Target, a branched-chain amino acid aminotransferase from Bacteria candidate phyla: MPLAFATHARYYRNGAPVIVTATRRTPPESVSPRAKVSNKMNHFQAEFEAKAADPDAFALMLDTDGNIAESSGSDFLFISNGVLRIPQRRTHLTGVSLLTAVELAEKLGLETDEGAFTQFDLYQAEEAMLTASTYCLLPVVKVNGLAVGDGTPGPIVGRLLQAWSELVGVDIVDQAFKRA

Starting binder, a 75-residue minibinder: NELAEEFLETLDDFEEYGFFSYEGMINWLKTQFKILIKYYGDDLDDDEYKYVKKNVDERLKKNRKLKKLEELKNN

Structure prediction before any mutation:
Amino acid sequence: MPLAFATHARYYRNGAPVIVTATRRTPPESVSPRAKVSNKMNHFQAEFEAKAADPDAFALMLDTDGNIAESSGSDFLFISNGVLRIPQRRTHLTGVSLLTAVELAEKLGLETDEGAFTQFDLYQAEEAMLTASTYCLLPVVKVNGLAVGDGTPGPIVGRLLQAWSELVGVDIVDQAFKRA
Amino acid sequence: NELAEEFLETLDDFEEYGFFSYEGMINWLKTQFKILIKYYGDDLDDDEYKYVKKNVDERLKKNRKLKKLEELKNN
């Protein structure tokens, strides 16, 4: 998808904004066909809400307890006090990209901490990032218009992208610029 | 089993959008299976394990064949 590479190149260079939505993640429960349809509508609603506030932004949903859950179609991670913070997942095997990022972080010697985190924890973050199959990792530089760190892509997300590029045999960032 | 199907769906997403090098896809598939077993192995029974492993092995075989064909074209 040529448009996707141009969009990804811009995000790799500048970072992505995130909007914490009023739309909450549907609580985990026994899965049914109607529950799966409701989860997709929930994600579409969050995405619509975020794009209405900022057309460049990804949605970040909280769970019903107010803890950071996930982005629409992706997972969210952040760095605080040099530690990779991993919001605890309550659903099935969504986030293989997240686990790949965690494995790469551990291989690089980065300390990790999986748990429940709030927006307050995020506003004190040094770096933040999204994970998904389509872009691997994208740096996040703003949350609700407020800068993360210095408001630019940080070195840890850069090292993770490099490690990921080595894993897959292609320079992920360079590929996006060349194919844009 | 929902776990097995969700895993395979994730692999389909990556094959469609994520990687372009056949060697990269081989490395990715091996890593994804290792991650599945490390974090979710206790949630798979023997039949589910075999089903997932068969599908991963088929994808590995496909990418190894495509890698070899690409090498022959370029050499």

The site on the target includes a loop at Leu93–Gly95, a helical stretch from Val96 to Glu106, a patch at Ser133–Cys136 and a largely hydrophobic surface from Trp164 to Arg179. The binder faces it with its first two helices and the loop between them. All structures and binding outcomes here are computed predictions, not assay results. Replacements are always in the binder, and target residues are marked as such.

The first design combines Glu6→Tyr, Gln32→Ala, Tyr40→Lys and Glu71→Arg. On the target, Glu6 (helix 1) touches His92, Gln32 (helix 2) meets Val96 and hydrogen-bonds to Thr100, and Tyr40 (helix 2) covers Leu93 and Leu99. Glu71 (helix 3) has no steady contact. Upon these replacements, the complex is predicted to form more readily, making this the current lead. Tyr6 lies across target Leu93–Gly95 and binder Trp28 gains target Val96, perhaps outweighing the fainter contacts at 32 and 40.

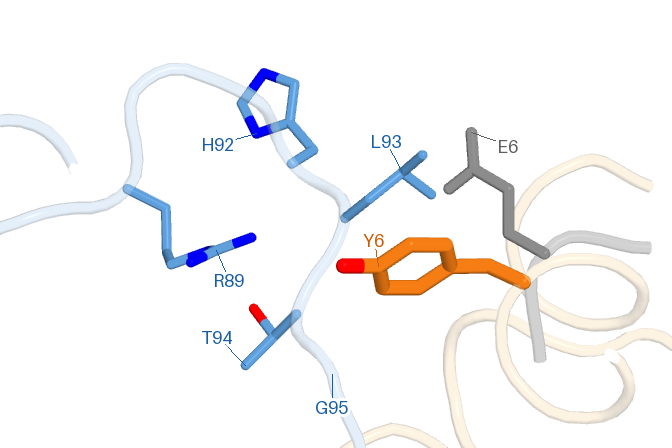
Glu6→Tyr beside target His92–Gly95, with the old side chain gray, the new one orange and target residues blue. Here and below, any dashes link polar atoms that lie close in one sampled model; a bond that most other predictions lack is treated as absent in the text.

Next come Phe7→Leu and Phe14→Tyr in helix 1, with Thr31→Val and Ala32→Tyr in helix 2. The old residues touch target Val96, Ser133, Leu167 and (faintly) Val96, respectively. With these introduced, predicted affinity falls, and the current lead stays. Tyr14 gains a hydrogen bond to target Ser97 and Tyr32 rests on target Val96. However, Leu7 only grazes that valine and binder Phe19 loses its backbone bond to target Gln175, losses that may cost more.

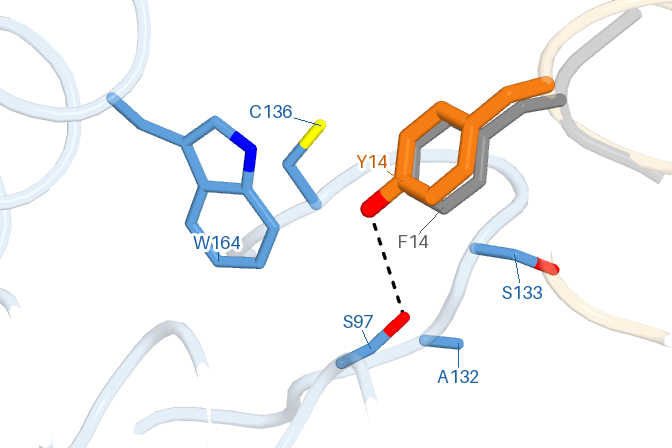
Phe14→Tyr near target Ser97, Ser133 and Trp164.

Phe19→Ile and Ser21→Asn change the loop. Phe19 contacts target Phe5, His8 and Thr134, with a backbone bond to Gln175, while Ser21 brushes target Val170. The predicted effect on binding is favorable, and both are carried forward. Ile19 keeps the backbone bond and settles against target Tyr135, while Asn21 still makes little contact. A compact, branched hydrophobe may fit here better than a ring.

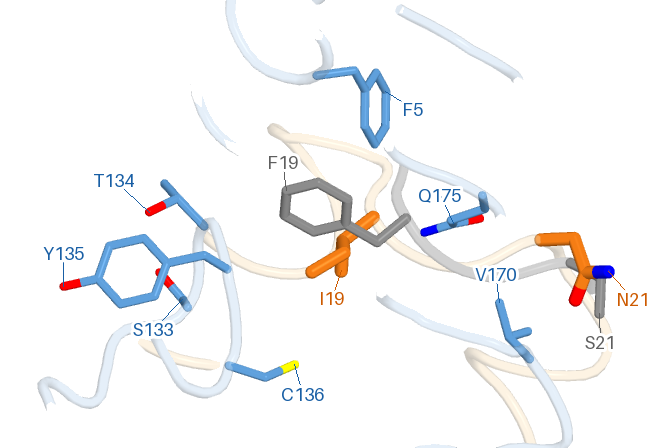
Phe19→Ile and Ser21→Asn among target Phe5, Tyr135, Val170 and Gln175.

Another design carries Phe7→Asn, Tyr17→Leu and Tyr39→Phe. Phe7 sits on target Val96 and Tyr17 (helix 1) on target Thr134. Tyr39 (helix 2) lies against target Leu99, Val102 and Glu103, hydrogen-bonding to Glu103 and Glu106. The computed read is probably a large loss in affinity, so none is kept. No reliable pose emerges, but Phe39 lacks the hydroxyl for those bonds and Asn7 is a polar partner for a valine.

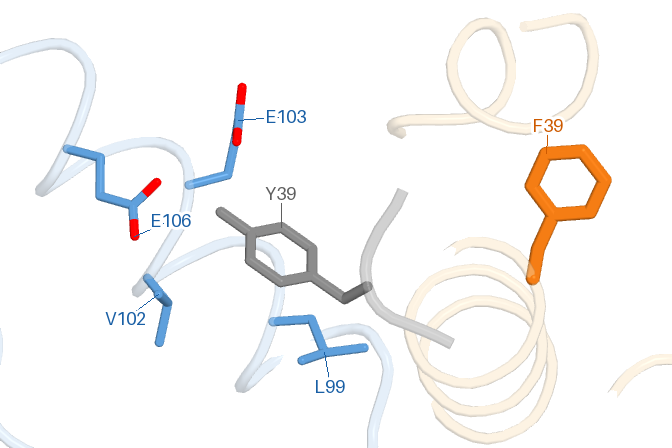
Tyr39→Phe, overlaid on the earlier design's pose, near target Leu99, Glu103 and Glu106.

Glu2→Gln and Glu5→Lys in helix 1 come with Glu23→Pro in helix 2. Glu2 touches target Leu93, Glu5 has no steady partner, and Glu23 skims target Val168. Together they are expected to weaken the complex greatly, and are dropped. Gln2 hardly reaches target Leu93, and binder Ile19, Phe20 and Ile35 lose target Tyr135, Val170 and Glu103, respectively. Proline may distort the backbone next to the loop.

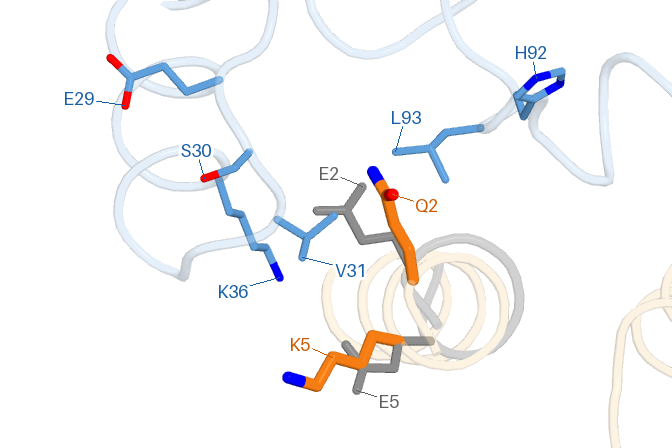
Glu2→Gln and Glu5→Lys near target Val31, Lys36, His92 and Leu93.

Phe20→Asn and Trp28→Met replace two aromatics. Phe20 (loop) nestles among target Cys136, Val168, Val170 and Ile172, and Trp28 (helix 2) spans target Thr100, Trp164 and Val168. Predicted binding by this variant trails far behind the current lead, which stands. Asn20 leaves that cluster for target Phe5 and a backbone bond to Arg179, Met28 misses target Thr100, and binder Ile19 loses its hold. This nonpolar surface probably needs large rings to cover it.

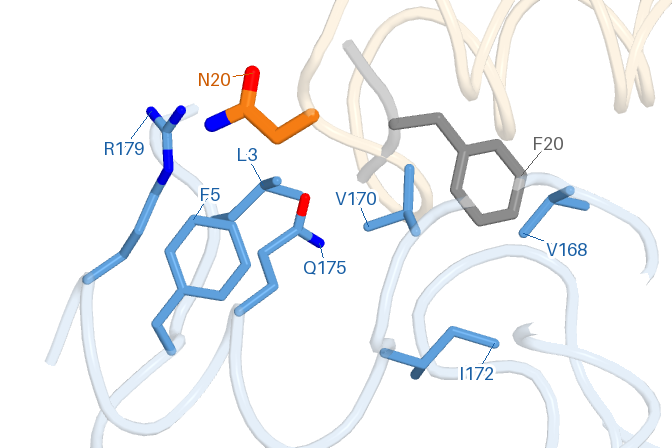
Phe20→Asn near target Phe5, Val168, Val170, Ile172 and Arg179.

The next design has Glu2→Met, Tyr6→Phe, Asn21→Asp and Thr31→Ala. The old residues meet target Leu93, Leu93–Gly95, Val170 (faintly) and Leu167, respectively. Upon these replacements, the complex is predicted to form far less readily, and the current lead remains. The pose is too uncertain for contacts to show which change matters.

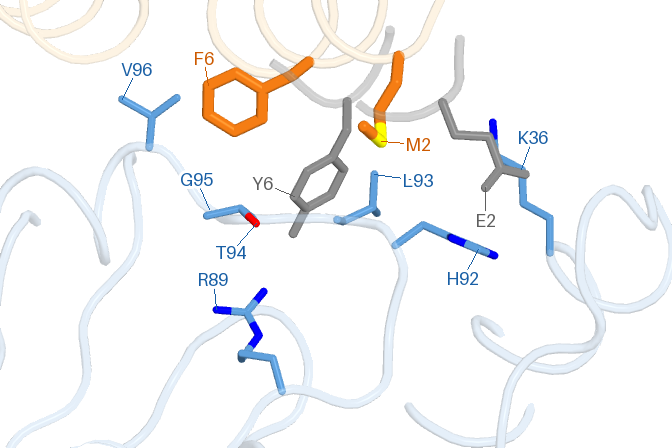
Glu2→Met and Tyr6→Phe beside target His92–Val96.

Glu5→Asp and Phe14→Thr both lie in helix 1, where Glu5 has no lasting contact and Phe14 leans on target Ser133. With the pair introduced, modelled affinity rises, giving a new current lead. Thr14 keeps target Ser133 and binder Trp28 now reaches it too, although binder Ile19 loses its bond to target Gln175. Asp5 stays clear. A small polar side chain may suit this spot better than either phenylalanine or tyrosine.

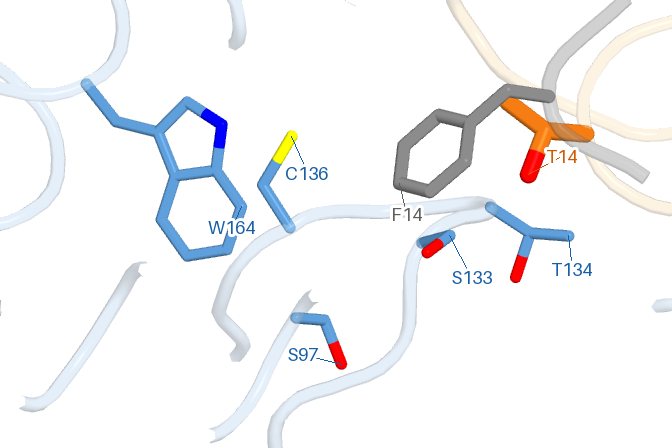
Phe14→Thr near target Ser97, Ser133 and Trp164.

Asp5→Leu, Phe7→Tyr and Tyr17→Leu follow. Asp5 has no steady partner, Phe7 touches target Val96, and Tyr17 now rests on target Pro2. The predicted effect is strongly detrimental, so the design is set aside. Tyr7 only brushes target Val96, and Leu17 shifts to target Met1 and Thr134. Despite some gains elsewhere, the binder loop loses backbone bonds to target Thr134 and Arg179, suggesting that the original rings help position it.

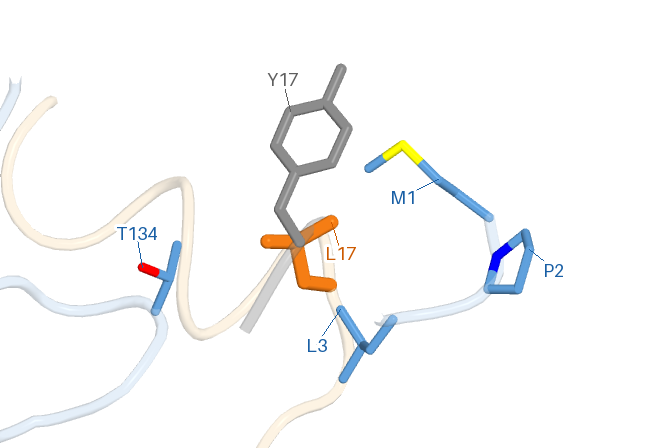
Tyr17→Leu near target Met1, Pro2 and Thr134.

Glu9→Asp is paired with Tyr39→Asp. Glu9 (helix 1) makes no steady contact, whereas Tyr39 covers target Leu99 and hydrogen-bonds to Glu103. The prediction points to a probable steep loss in affinity, and neither is kept. No dependable pose is found. Asp39 would remove the ring and bring negative charge toward the target's glutamates.

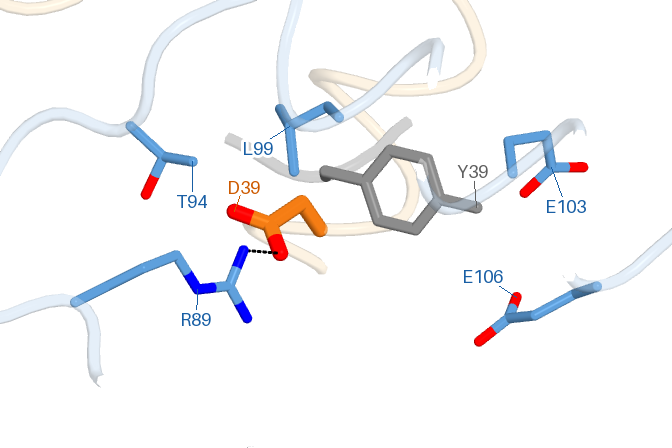
Tyr39→Asp near target Leu99, Glu103 and Glu106.

Ile19→Glu accompanies Tyr39→Ile. Ile19 now sits among target Phe5, Tyr135, Ile172 and Ala176, bonded backbone to backbone with Thr134, and Tyr39 holds target Leu99 and Glu103. The pair is expected to weaken the complex sharply, leaving the current lead in place. The pose is again uncertain. Plausibly, Glu19 puts charge in a hydrophobic pocket, while Ile39 cannot supply tyrosine's hydrogen bond.

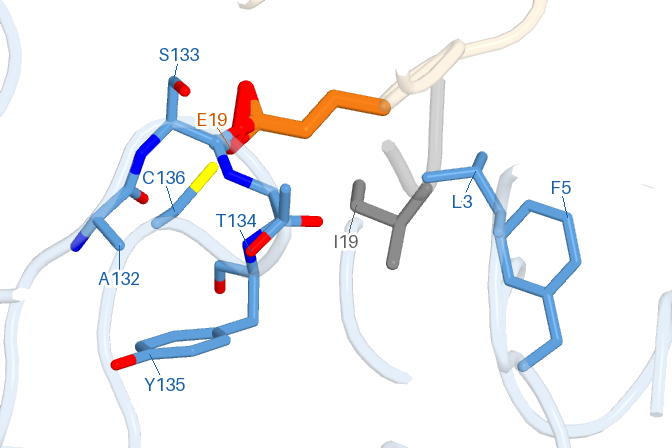
Ile19→Glu near target Phe5, Thr134 and Tyr135.

Tyr6→Glu comes with Gly24→Met. Tyr6 lies on target Leu93, and Gly24 (helix 2) just reaches target Val168 and Val170. Computed binding falls far short of the current lead, and both are discarded. Glu6 still touches target Leu93. Met24 takes both valines while binder Phe20 loses them, and binder Gly18 loses its backbone bond to target Arg179. The added bulk may crowd out the loop.

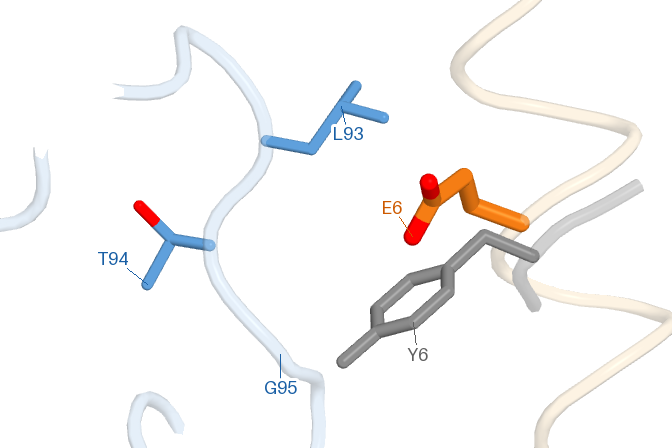
Tyr6→Glu beside target Leu93, Thr94 and Gly95.

Tyr6→Glu and Ile19→Phe restore two starting residues, giving up the tyrosine on target Leu93 and the isoleucine in the target's Phe5/Tyr135 pocket. Upon these replacements, the complex is predicted to form much less readily, so the current lead holds. Glu6 retains target Leu93 and Phe19 makes broad contact, but binder Thr14, Tyr17 and Phe20 lose target Ser133, Pro2 and Val170, respectively. The larger ring may displace its neighbors.

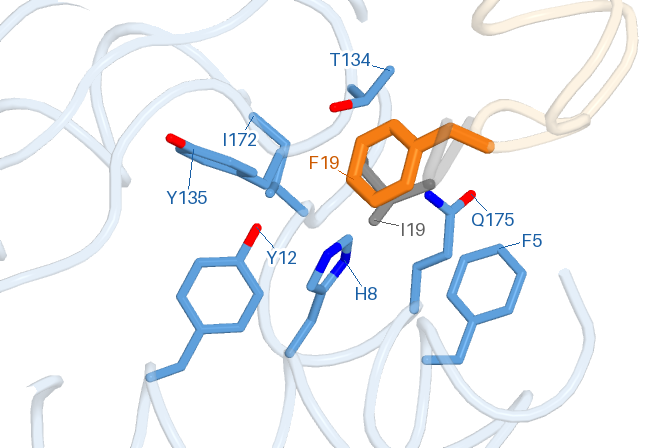
Ile19→Phe among target Phe5, Thr134, Tyr135 and Ile172.

Glu2→Met and Thr31→Ala return, with Lys67→Leu. Glu2 touches target Val31 and Leu93 and hydrogen-bonds to His92, Thr31 meets target Leu167, and Lys67 (helix 3) has no steady contact. With these introduced, predicted affinity rises, and this becomes the current lead. Met2 and Ala31 keep their target leucines, binder Ile35 gains target Thr100, and binder Leu3 loses target Leu93. Nonpolar partners may suit those leucines. This also casts suspicion on Tyr6→Phe or Asn21→Asp in the earlier design containing Met2 and Ala31.

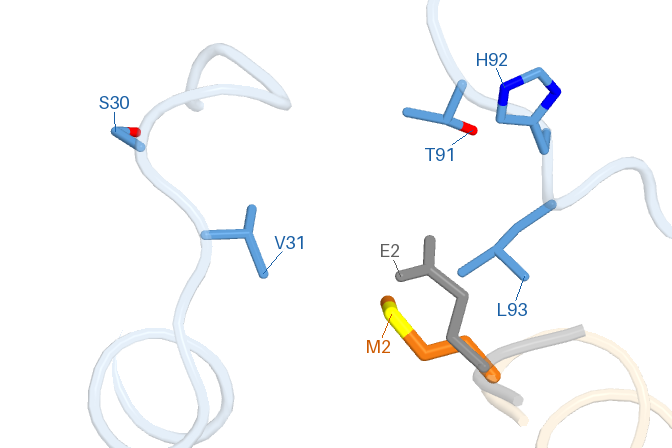
Glu2→Met near target Val31, His92 and Leu93.

A further design combines Tyr17→Glu, Asn21→Val, Tyr39→Glu and Lys40→Arg. On the target, Tyr17 touches Pro2, Asn21 touches Gln175 and bonds to it through the backbone, Tyr39 holds Leu99 and Glu103, and Lys40 meets Leu99. The modelled effect is severely detrimental, and none is adopted. Arg40 hydrogen-bonds to target Thr94 and the His92 backbone, but Glu17 and Val21 make only faint contact. Glu39 sits near target Glu103, where repulsion is likely.

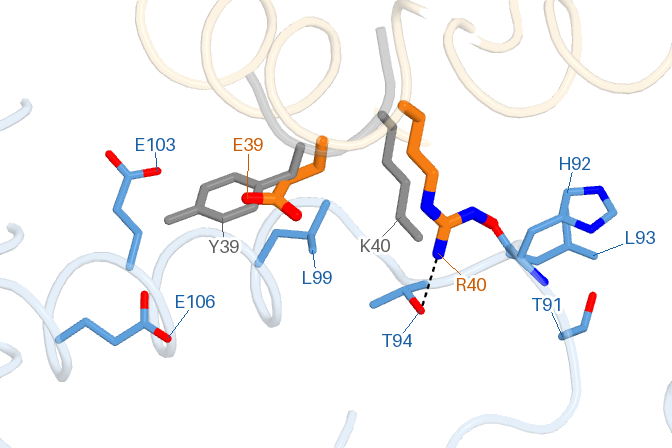
Tyr39→Glu and Lys40→Arg near target His92, Thr94, Leu99 and Glu103.

The best design overall is the one that added Glu2→Met, Thr31→Ala and Lys67→Leu. It is predicted to bind far better than the start, with a confidently modelled interface.

Its sequence: NMLADYFLETLDDTEEYGIFNYEGMINWLKAAFKILIKYKGDDLDDDEYKYVKKNVDERLKKNRKLLKLERLKNN

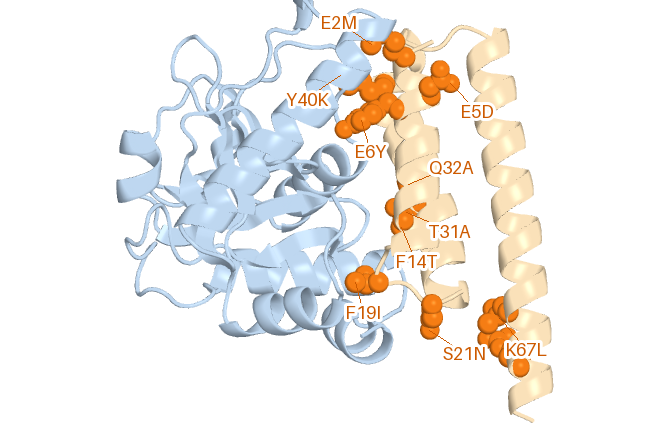
The final complex, with the target pale blue, the binder pale orange and side chains that differ from the start as orange spheres.

Replacements always came in groups, so preferences at single positions are inferences. The predictions favor a hydrophobic center, with binder Ile19 against target Phe5 and Tyr135, Phe20 on target Val168 and Val170, and Trp28 reaching from target Val96 to Trp164. The binder loop adds backbone bonds to target Thr134, Gln175 and Arg179. In helix 1, they favor Met2 and Tyr6 on target Leu93, Phe7 on target Val96, a small polar Thr14 hydrogen-bonded to target Ser133, and Tyr17 on target Pro2. In helix 2, they favor Ala31 at target Leu167, Ile35 and Tyr39 over target Leu99, and both the Tyr39 hydroxyl and a Lys38 salt bridge at target Glu103. They disfavor charged or polar side chains at binder positions 19 and 20, bulk at 24, proline at 23, and every tested replacement of Phe7, Tyr17 or Tyr39, including acids facing the target's glutamates.